The target was N-acetylglutamate synthase: MLQYDGKTFIPQSNSSNGEVSEGTIFQYRQDGNILTGTYQGGSIVSGVLVGTVKEDGTLHFRYHHVGKDGSMRSGSCHSTPKQLDNGKIQLLERWKWMDGDQSEGESVIVEQ

The starting binder was a nanobody, numbered sequentially along its chain: EVQLQESGGGLVQAGGSLRLSCAASGRTISGYDMGWFRQAPGKEREFVAEIKGSDGSTYYADSVKGRFTISRDNAKNTVYLQMNSLKPEDTAVYYCAAGHNVLGIYDYWGQGTQVTVSS

None of these binders was made or tested, so every structure and binding effect is a computed prediction.

## Step 1: Positions 103 and 106

L103→S/Y106→H versus the starting design: a large predicted advantage to the start. Both positions lay in the binder's CDR3 loop. L103 had nestled among target F26, Y39, F61, Y63, C77 and W95, while the backbone of Y106 hydrogen-bonded to target S43. The variant could not be placed reliably on the target. Small, polar serine probably filled that aromatic pocket poorly, though the histidine may also have mattered.

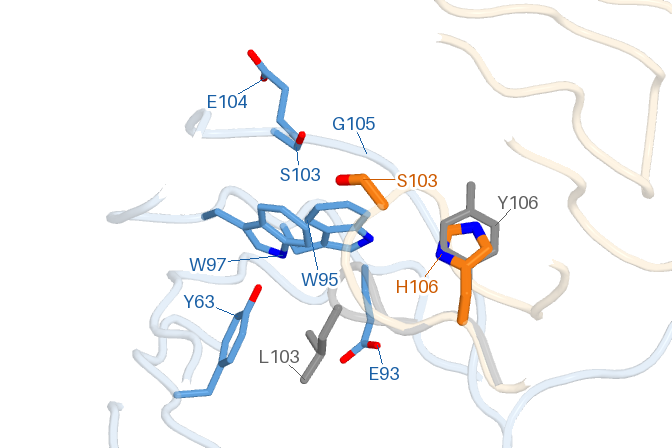
L103→S/Y106→H overlaid on the earlier pose near target Y63, W95 and W97, with old side chains gray, new ones orange and target residues blue. Only one of the repeated predictions is pictured each time, with dashes for its possible hydrogen bonds; the text follows the consensus of the predictions, so the two can differ.

## Step 2: Positions 54 and 104

Taken as a pair, S54→T/G104→K was predicted to disfavor binding strongly. Binder S54, in CDR2, had only grazed target N14, and G104, in CDR3, had brushed target W95 and W97. No dependable binding geometry emerged. Glycine takes little room and allows unusual backbone angles, so it may have mattered despite its light contact.

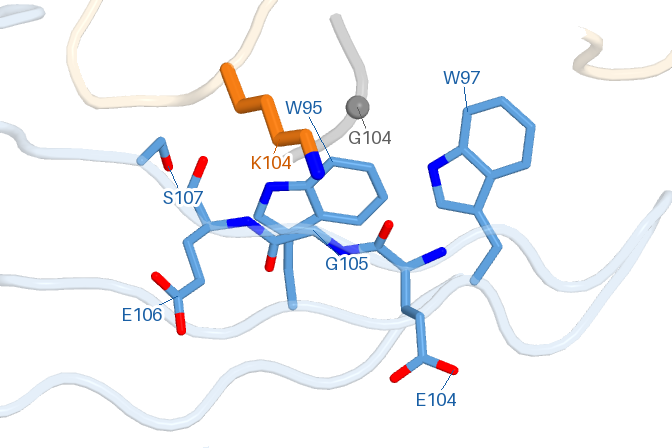
G104→K overlaid on the earlier pose near target W95 and W97.

## Step 3: Positions 27 and 53

In the R27→W/G53→E variant, the binder's predicted hold on the target was weaker. Neither R27 in CDR1 nor G53 in CDR2 had touched the target consistently, and the variant's placement was uncertain, so the contacts did not explain the loss.

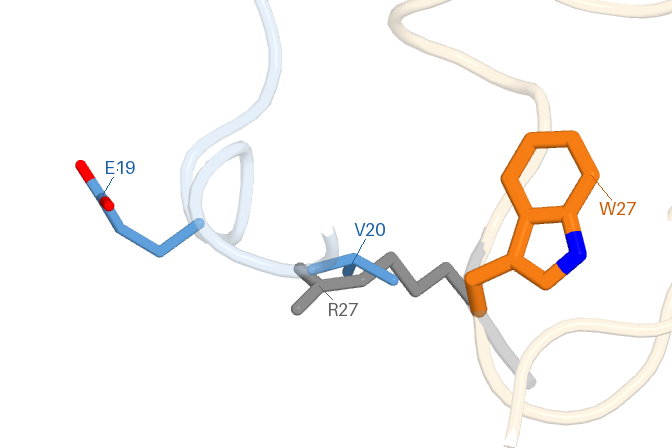
R27→W with target E19 and V20.

## Step 4: Positions 103 and 104

For L103→T/G104→L, the computed call was far worse, with no trustworthy model of the complex. Threonine is shorter and more polar than the leucine that had occupied the target's aromatic pocket. The new leucine, meanwhile, added bulk where glycine had sat beside target W95 and W97. Either substitution could have unseated the loop.

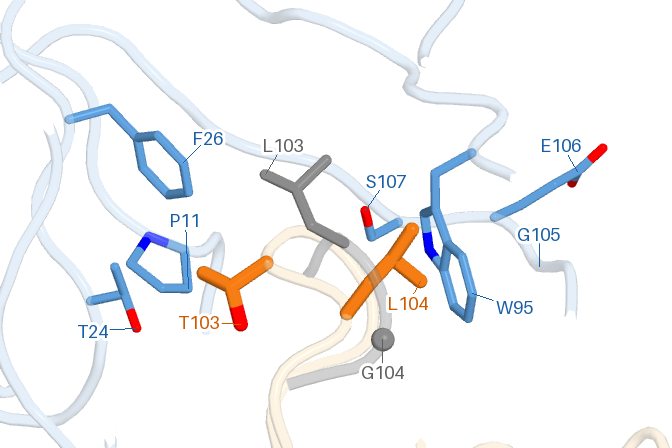
L103→T/G104→L overlaid on the earlier pose near target F26 and W95.

## Step 5: Positions 100 and 101

H100→K/N101→F versus the best design so far, still the start: a large predicted advantage to the start. In CDR3, H100 had rested against target P11 and S13, and N101 had met target W95 through packing and a backbone hydrogen bond. The new contacts could not be established, but a flexible lysine and a bulky phenylalanine may have fitted those surfaces badly.

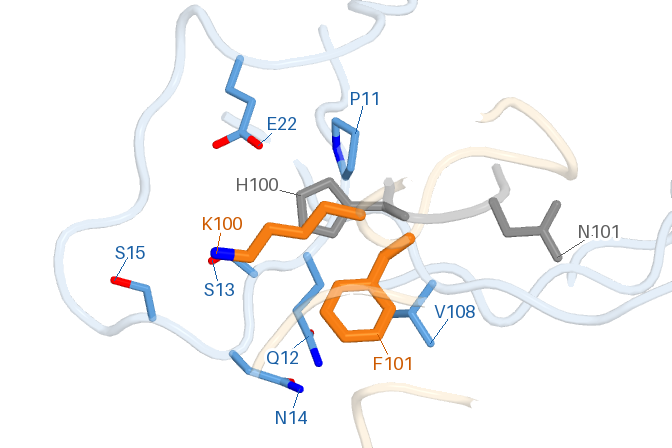
H100→K/N101→F overlaid on the earlier pose near target P11, S13 and N14.

## Step 6: Positions 32 and 108

Taken together, Y32→F/Y108→G appeared to disfavor predicted binding sharply. Binder Y32, in CDR1, had leaned on target E22 and hydrogen-bonded to it, while Y108, in CDR3, skimmed the same glutamate. Phenylalanine lacks tyrosine's hydroxyl donor, and glycine loses the entire side chain. With the variant's position unresolved, neither loss could be singled out.

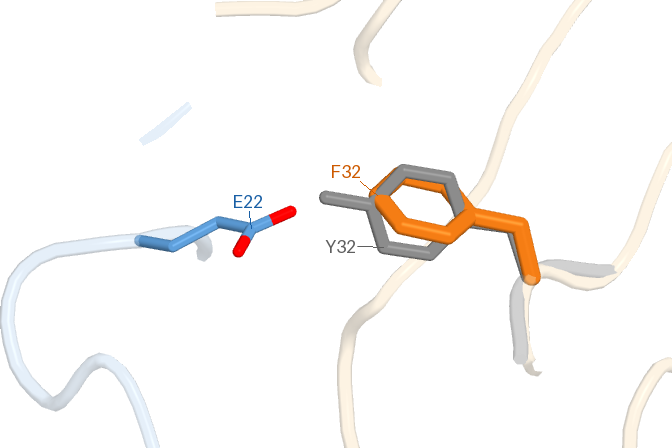
Y32→F overlaid on the earlier pose beside target E22.

## Step 7: Positions 27 and 101

In the R27→P/N101→Y variant, the modelled hold was much weaker and the binder's placement unclear. Binder R27 had no lasting contact to lose, whereas N101 had lain against target W95. As in step 5, an aromatic ring at 101 may have crowded the loop, though proline could also have distorted CDR1.

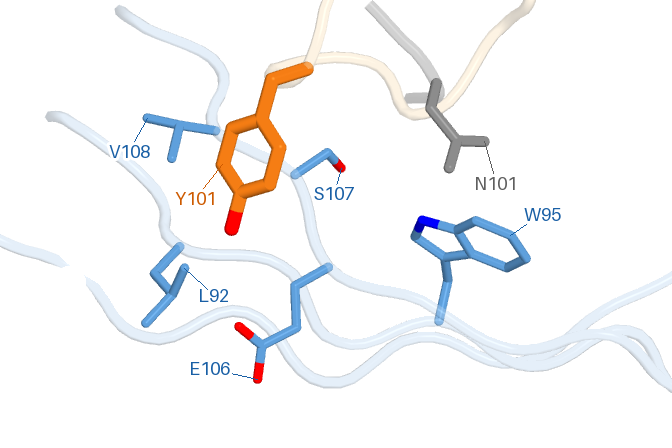
N101→Y overlaid on the earlier pose near target W95 and S107.

## Step 8: Positions 27 and 103

The predicted call on R27→T/L103→I was far worse, and no reliable complex emerged. Isoleucine is about as hydrophobic as leucine but branches closer to the backbone. The pocket around target F26, Y63 and W95 may therefore have been sensitive to shape, although an effect from replacing the non-contacting binder R27 remained possible.

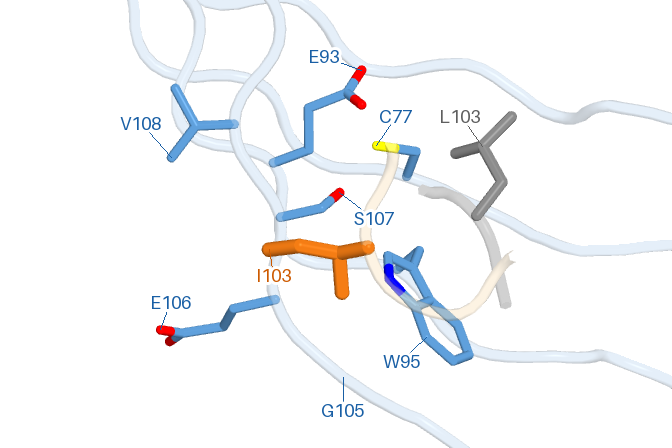
L103→I overlaid on the earlier pose near target C77, E93 and W95.

## Step 9: Positions 53 and 104

G53→D/G104→Y versus the best design so far: the variant trailed by a wide computed margin and could not be positioned with confidence. Binder G53 had made no regular contact, and G104 only a glancing one with target W95 and W97. Replacing both glycines plausibly cost space or backbone freedom.

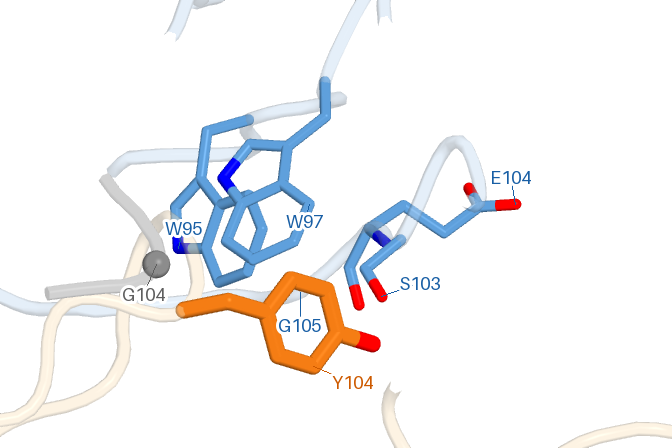
G104→Y overlaid on the earlier pose near target W95 and W97.

## Step 10: Positions 104 and 107

As a pair, G104→E/D107→G was predicted to disfavor binding heavily, leaving the starting design in place. Glutamate put a charge where binder G104 had bordered target W95 and W97. Glycine removed the binder D107 side chain, which had hydrogen-bonded to the backbone of target S43. Both were plausible costs, but the new geometry was too uncertain to inspect.

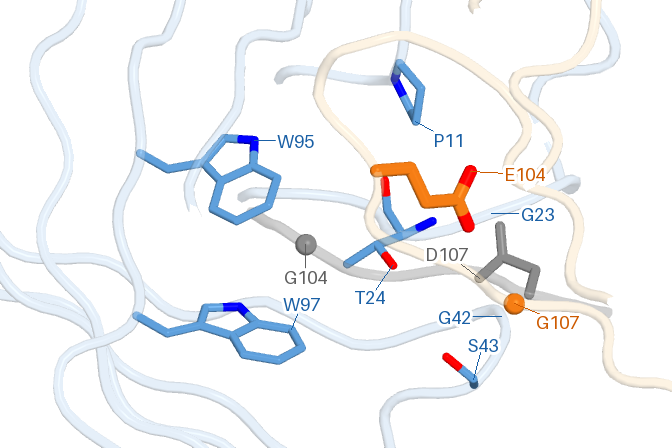
G104→E/D107→G overlaid on the earlier pose near target S43, W95 and W97.

## Step 11: Positions 31 and 101 to 103

In the G31→N/N101→G/V102→A/L103→R variant, the predicted hold was stronger, and all four substitutions were carried forward.

Binder R103 kept leucine's packing against target F26, F61, Y63 and W95, though not Y39 or C77. It added a salt bridge to target E93 and a hydrogen bond to target Y28, and its backbone bonded to target S107 in place of Y63 and W97. Burying a charge is costly unless partners are waiting. Arginine seemed to suit this pocket because its hydrocarbon stem could lie against rings while its tip found such partners.

The smaller binder A102 retained target P11 and F26 but gave up S107 and I109, and G101 lost asparagine's contacts with target W95. Binder N31 gained a hydrogen bond to target N17, where glycine had made none. Elsewhere, binder H100 gained hydrogen bonds to target S13 and N14, R27 settled against target E19, and I105 left target H65. Smaller neighbors may have helped arginine seat itself, but no substitution was tested alone.

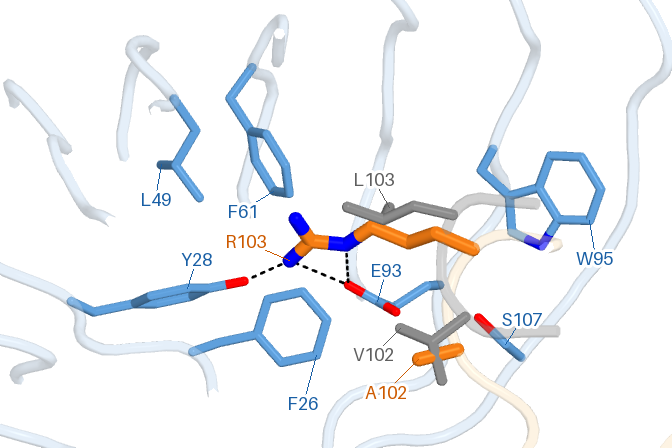
V102→A/L103→R with target F26, Y28, E93 and W95.

## Step 12: Positions 27 and 34

For R27→N/M34→T, the computed call was better, making this the best design so far. Binder R27 had by now formed salt bridges with target E19 and E22, which asparagine gave up, and binder Y108 lost a hydrogen bond to E22. Position 34, also in CDR1, had no consistent contact before or after. The contacts did not account for the gain.

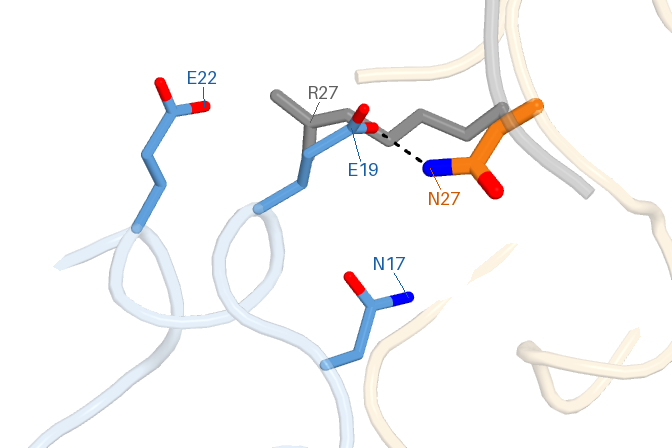
R27→N with target N17, E19 and E22.

## Step 13: Positions 27 and 54

N27→R/S54→N versus the best design so far: predicted advantage to the variant, which was kept. Binder R27 recovered its salt bridges to target E19 and E22, D107 gained packing against target S43, and position 54 stayed without a stable contact. Charge pairing may have helped, but step 12 had improved while removing it. The net change over both steps was M34→T/S54→N, which suggested an indirect benefit from one or both.

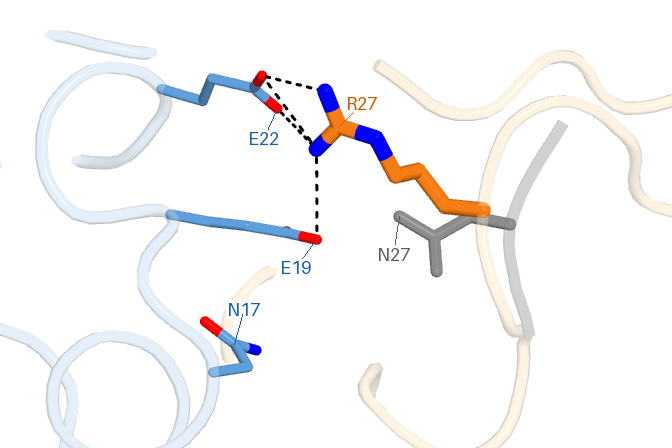
N27→R with target N17, E19 and E22.

## Step 14: Positions 32, 101, 102 and 106

Taken as a set, Y32→L/G101→D/A102→V/Y106→F was predicted to disfavor binding greatly, and its placement was unreliable. Leucine could not reproduce the hydrogen bond that binder Y32 now made to target E19. Aspartate and valine enlarged the small residues near target S107, P11 and F26, perhaps crowding the loop. Binder Y106 had bonded to target S43 through its backbone, which phenylalanine could in principle still do.

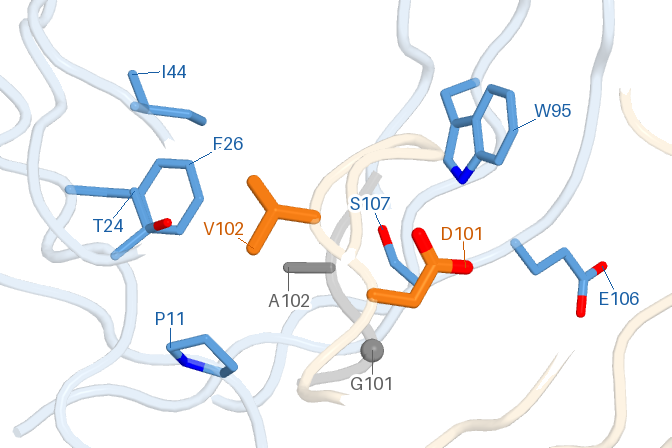
G101→D/A102→V with target P11, F26 and S107.

## Step 15: Positions 101 and 103

In the G101→M/R103→Q variant, the expected hold was far weaker, with no well-defined complex. Glutamine is shorter than arginine and neutral, so it could not preserve the salt bridge to target E93. Methionine may also have been too large where binder G101 had just reached target S107 and V108.

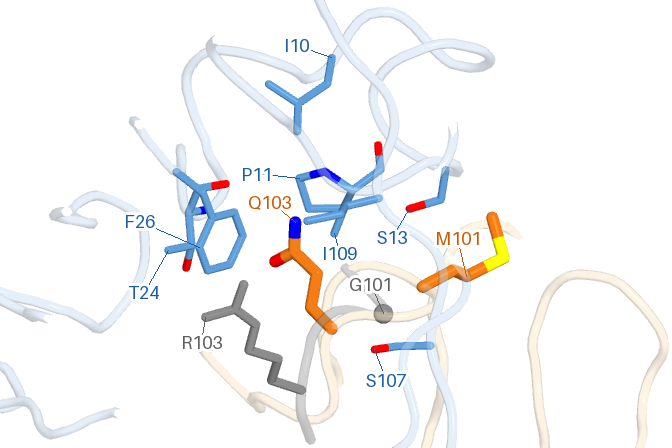
G101→M/R103→Q overlaid on the earlier pose near target P11, F26 and S107.

## Step 16: Positions 31 and 59

The predicted call on N31→R/Y59→R was better, and both substitutions were retained. In CDR2, Y59 had made no persistent contact, but R59 lay against target W95 and G105 and hydrogen-bonded to the backbone of target E104. Arginine's reach and donor groups seemed well suited to this strand. Binder position 31 stayed marginal, brushing target S13 and E19 instead of S13 and N17. R59 was thus the likelier contributor, though it was not isolated.

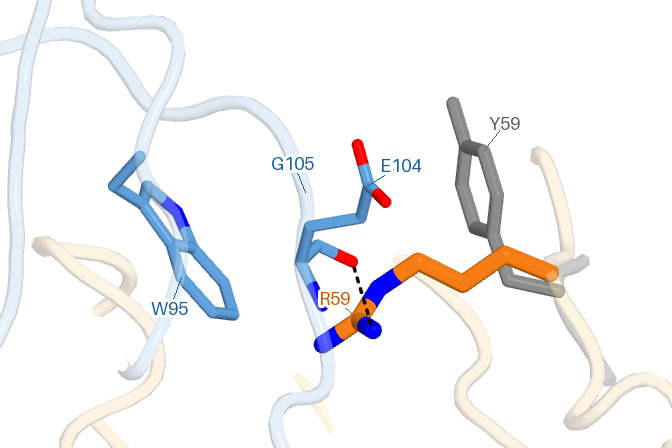
Y59→R with target W95, E104 and G105.

## Step 17: Positions 104 and 105

G104→M/I105→Y versus the best design so far: the variant fell far behind in predicted binding and had no dependable placement. Binder G104 had skirted target W95 and W97, while I105 made a hydrophobic contact with target I44. Both replacements were larger and may have pushed CDR3 out of position.

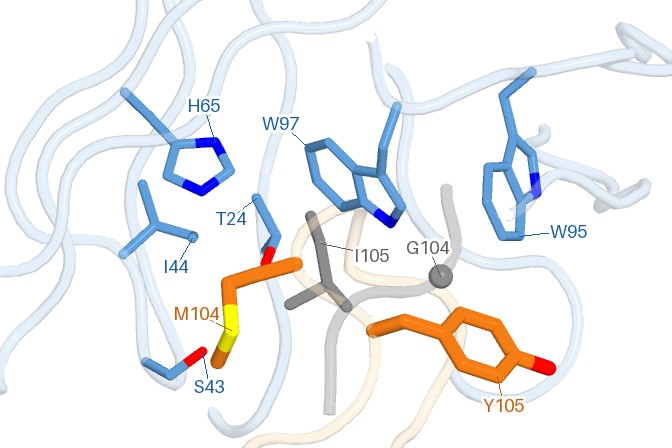
G104→M/I105→Y overlaid on the earlier pose near target I44, W95 and W97.

## Step 18: Positions 31 and 103

Together, R31→N/R103→W appeared to disfavor predicted binding. Binder W103 kept arginine's packing partners and backbone bond, and also reached target Y39 and L49. However, it lost the hydrogen bond to target Y28 and exchanged the salt bridge with target E93 for a hydrogen bond. Binder position 31 remained peripheral, and D107 lost its packing against target S43. Broader packing may not have repaid the lost polar interactions, though N31 could have shared responsibility.

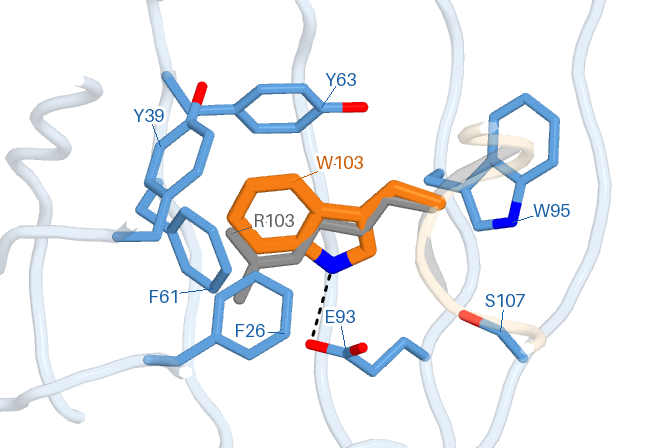
R103→W with target F26, Y39, Y63, E93 and W95.

## Step 19: Positions 27 and 52

In the R27→S/K52→R variant, the modelled hold was weaker. Serine gave up binder R27's salt bridge to target E22. In CDR2, R52 preserved lysine's hydrogen bond to the backbone of target E106, but binder R59 slipped off target G105. Because step 12 had tolerated losing R27, the missing salt bridge was an uncertain explanation, and the bulkier R52 may instead have disturbed R59.

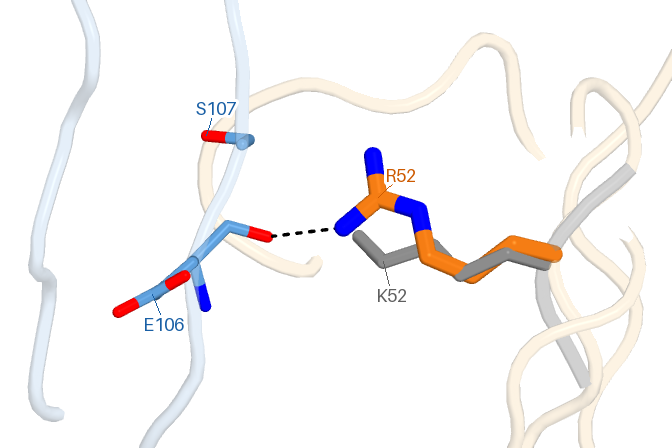
K52→R with target E106 and S107.

## What the target favored

The best design overall came from step 16: EVQLQESGGGLVQAGGSLRLSCAASGRTISRYDTGWFRQAPGKEREFVAEIKGNDGSTRYADSVKGRFTISRDNAKNTVYLQMNSLKPEDTAVYYCAAGHGARGIYDYWGQGTQVTVSS

It carried G31→R/M34→T/S54→N/Y59→R/N101→G/V102→A/L103→R and was predicted to bind far better than the start, with a confidently modelled interface.

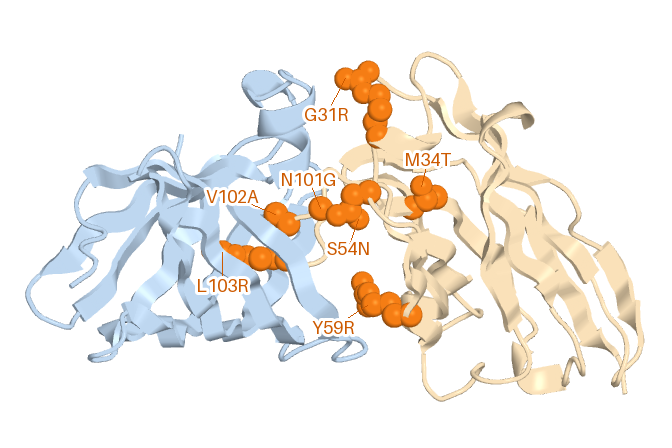
The whole final complex, with the target pale blue, the binder pale orange and side chains that differ from the start as orange spheres.

The predictions favored an interface centered on CDR3, with arginine at binder position 103 packing among the target's aromatic rings and engaging target E93 and Y28. Small residues flanked it: G101, A102 and G104. Farther along the loop, binder H100 combined packing and hydrogen bonds around target P11, S13 and N14, hydrophobic I105 met target I44, and D107 hydrogen-bonded to target S43.

Outside CDR3, the favored design used long, basic side chains, with R27 at target E22 and with K52 and R59 along the target strand from E104 to E106. Binder framework residues E46 and F47 added contacts with target D101.

Substitutions always came in groups, so the cautions were inferences. The predictions argued against bulky or acidic residues at binder position 101, any replacement of G104, and short polar or beta-branched residues at 103. Even glutamine and tryptophan there belonged to designs with weaker predicted binding than their arginine parents, suggesting that this pocket wanted length, packing and a positive charge in the same side chain.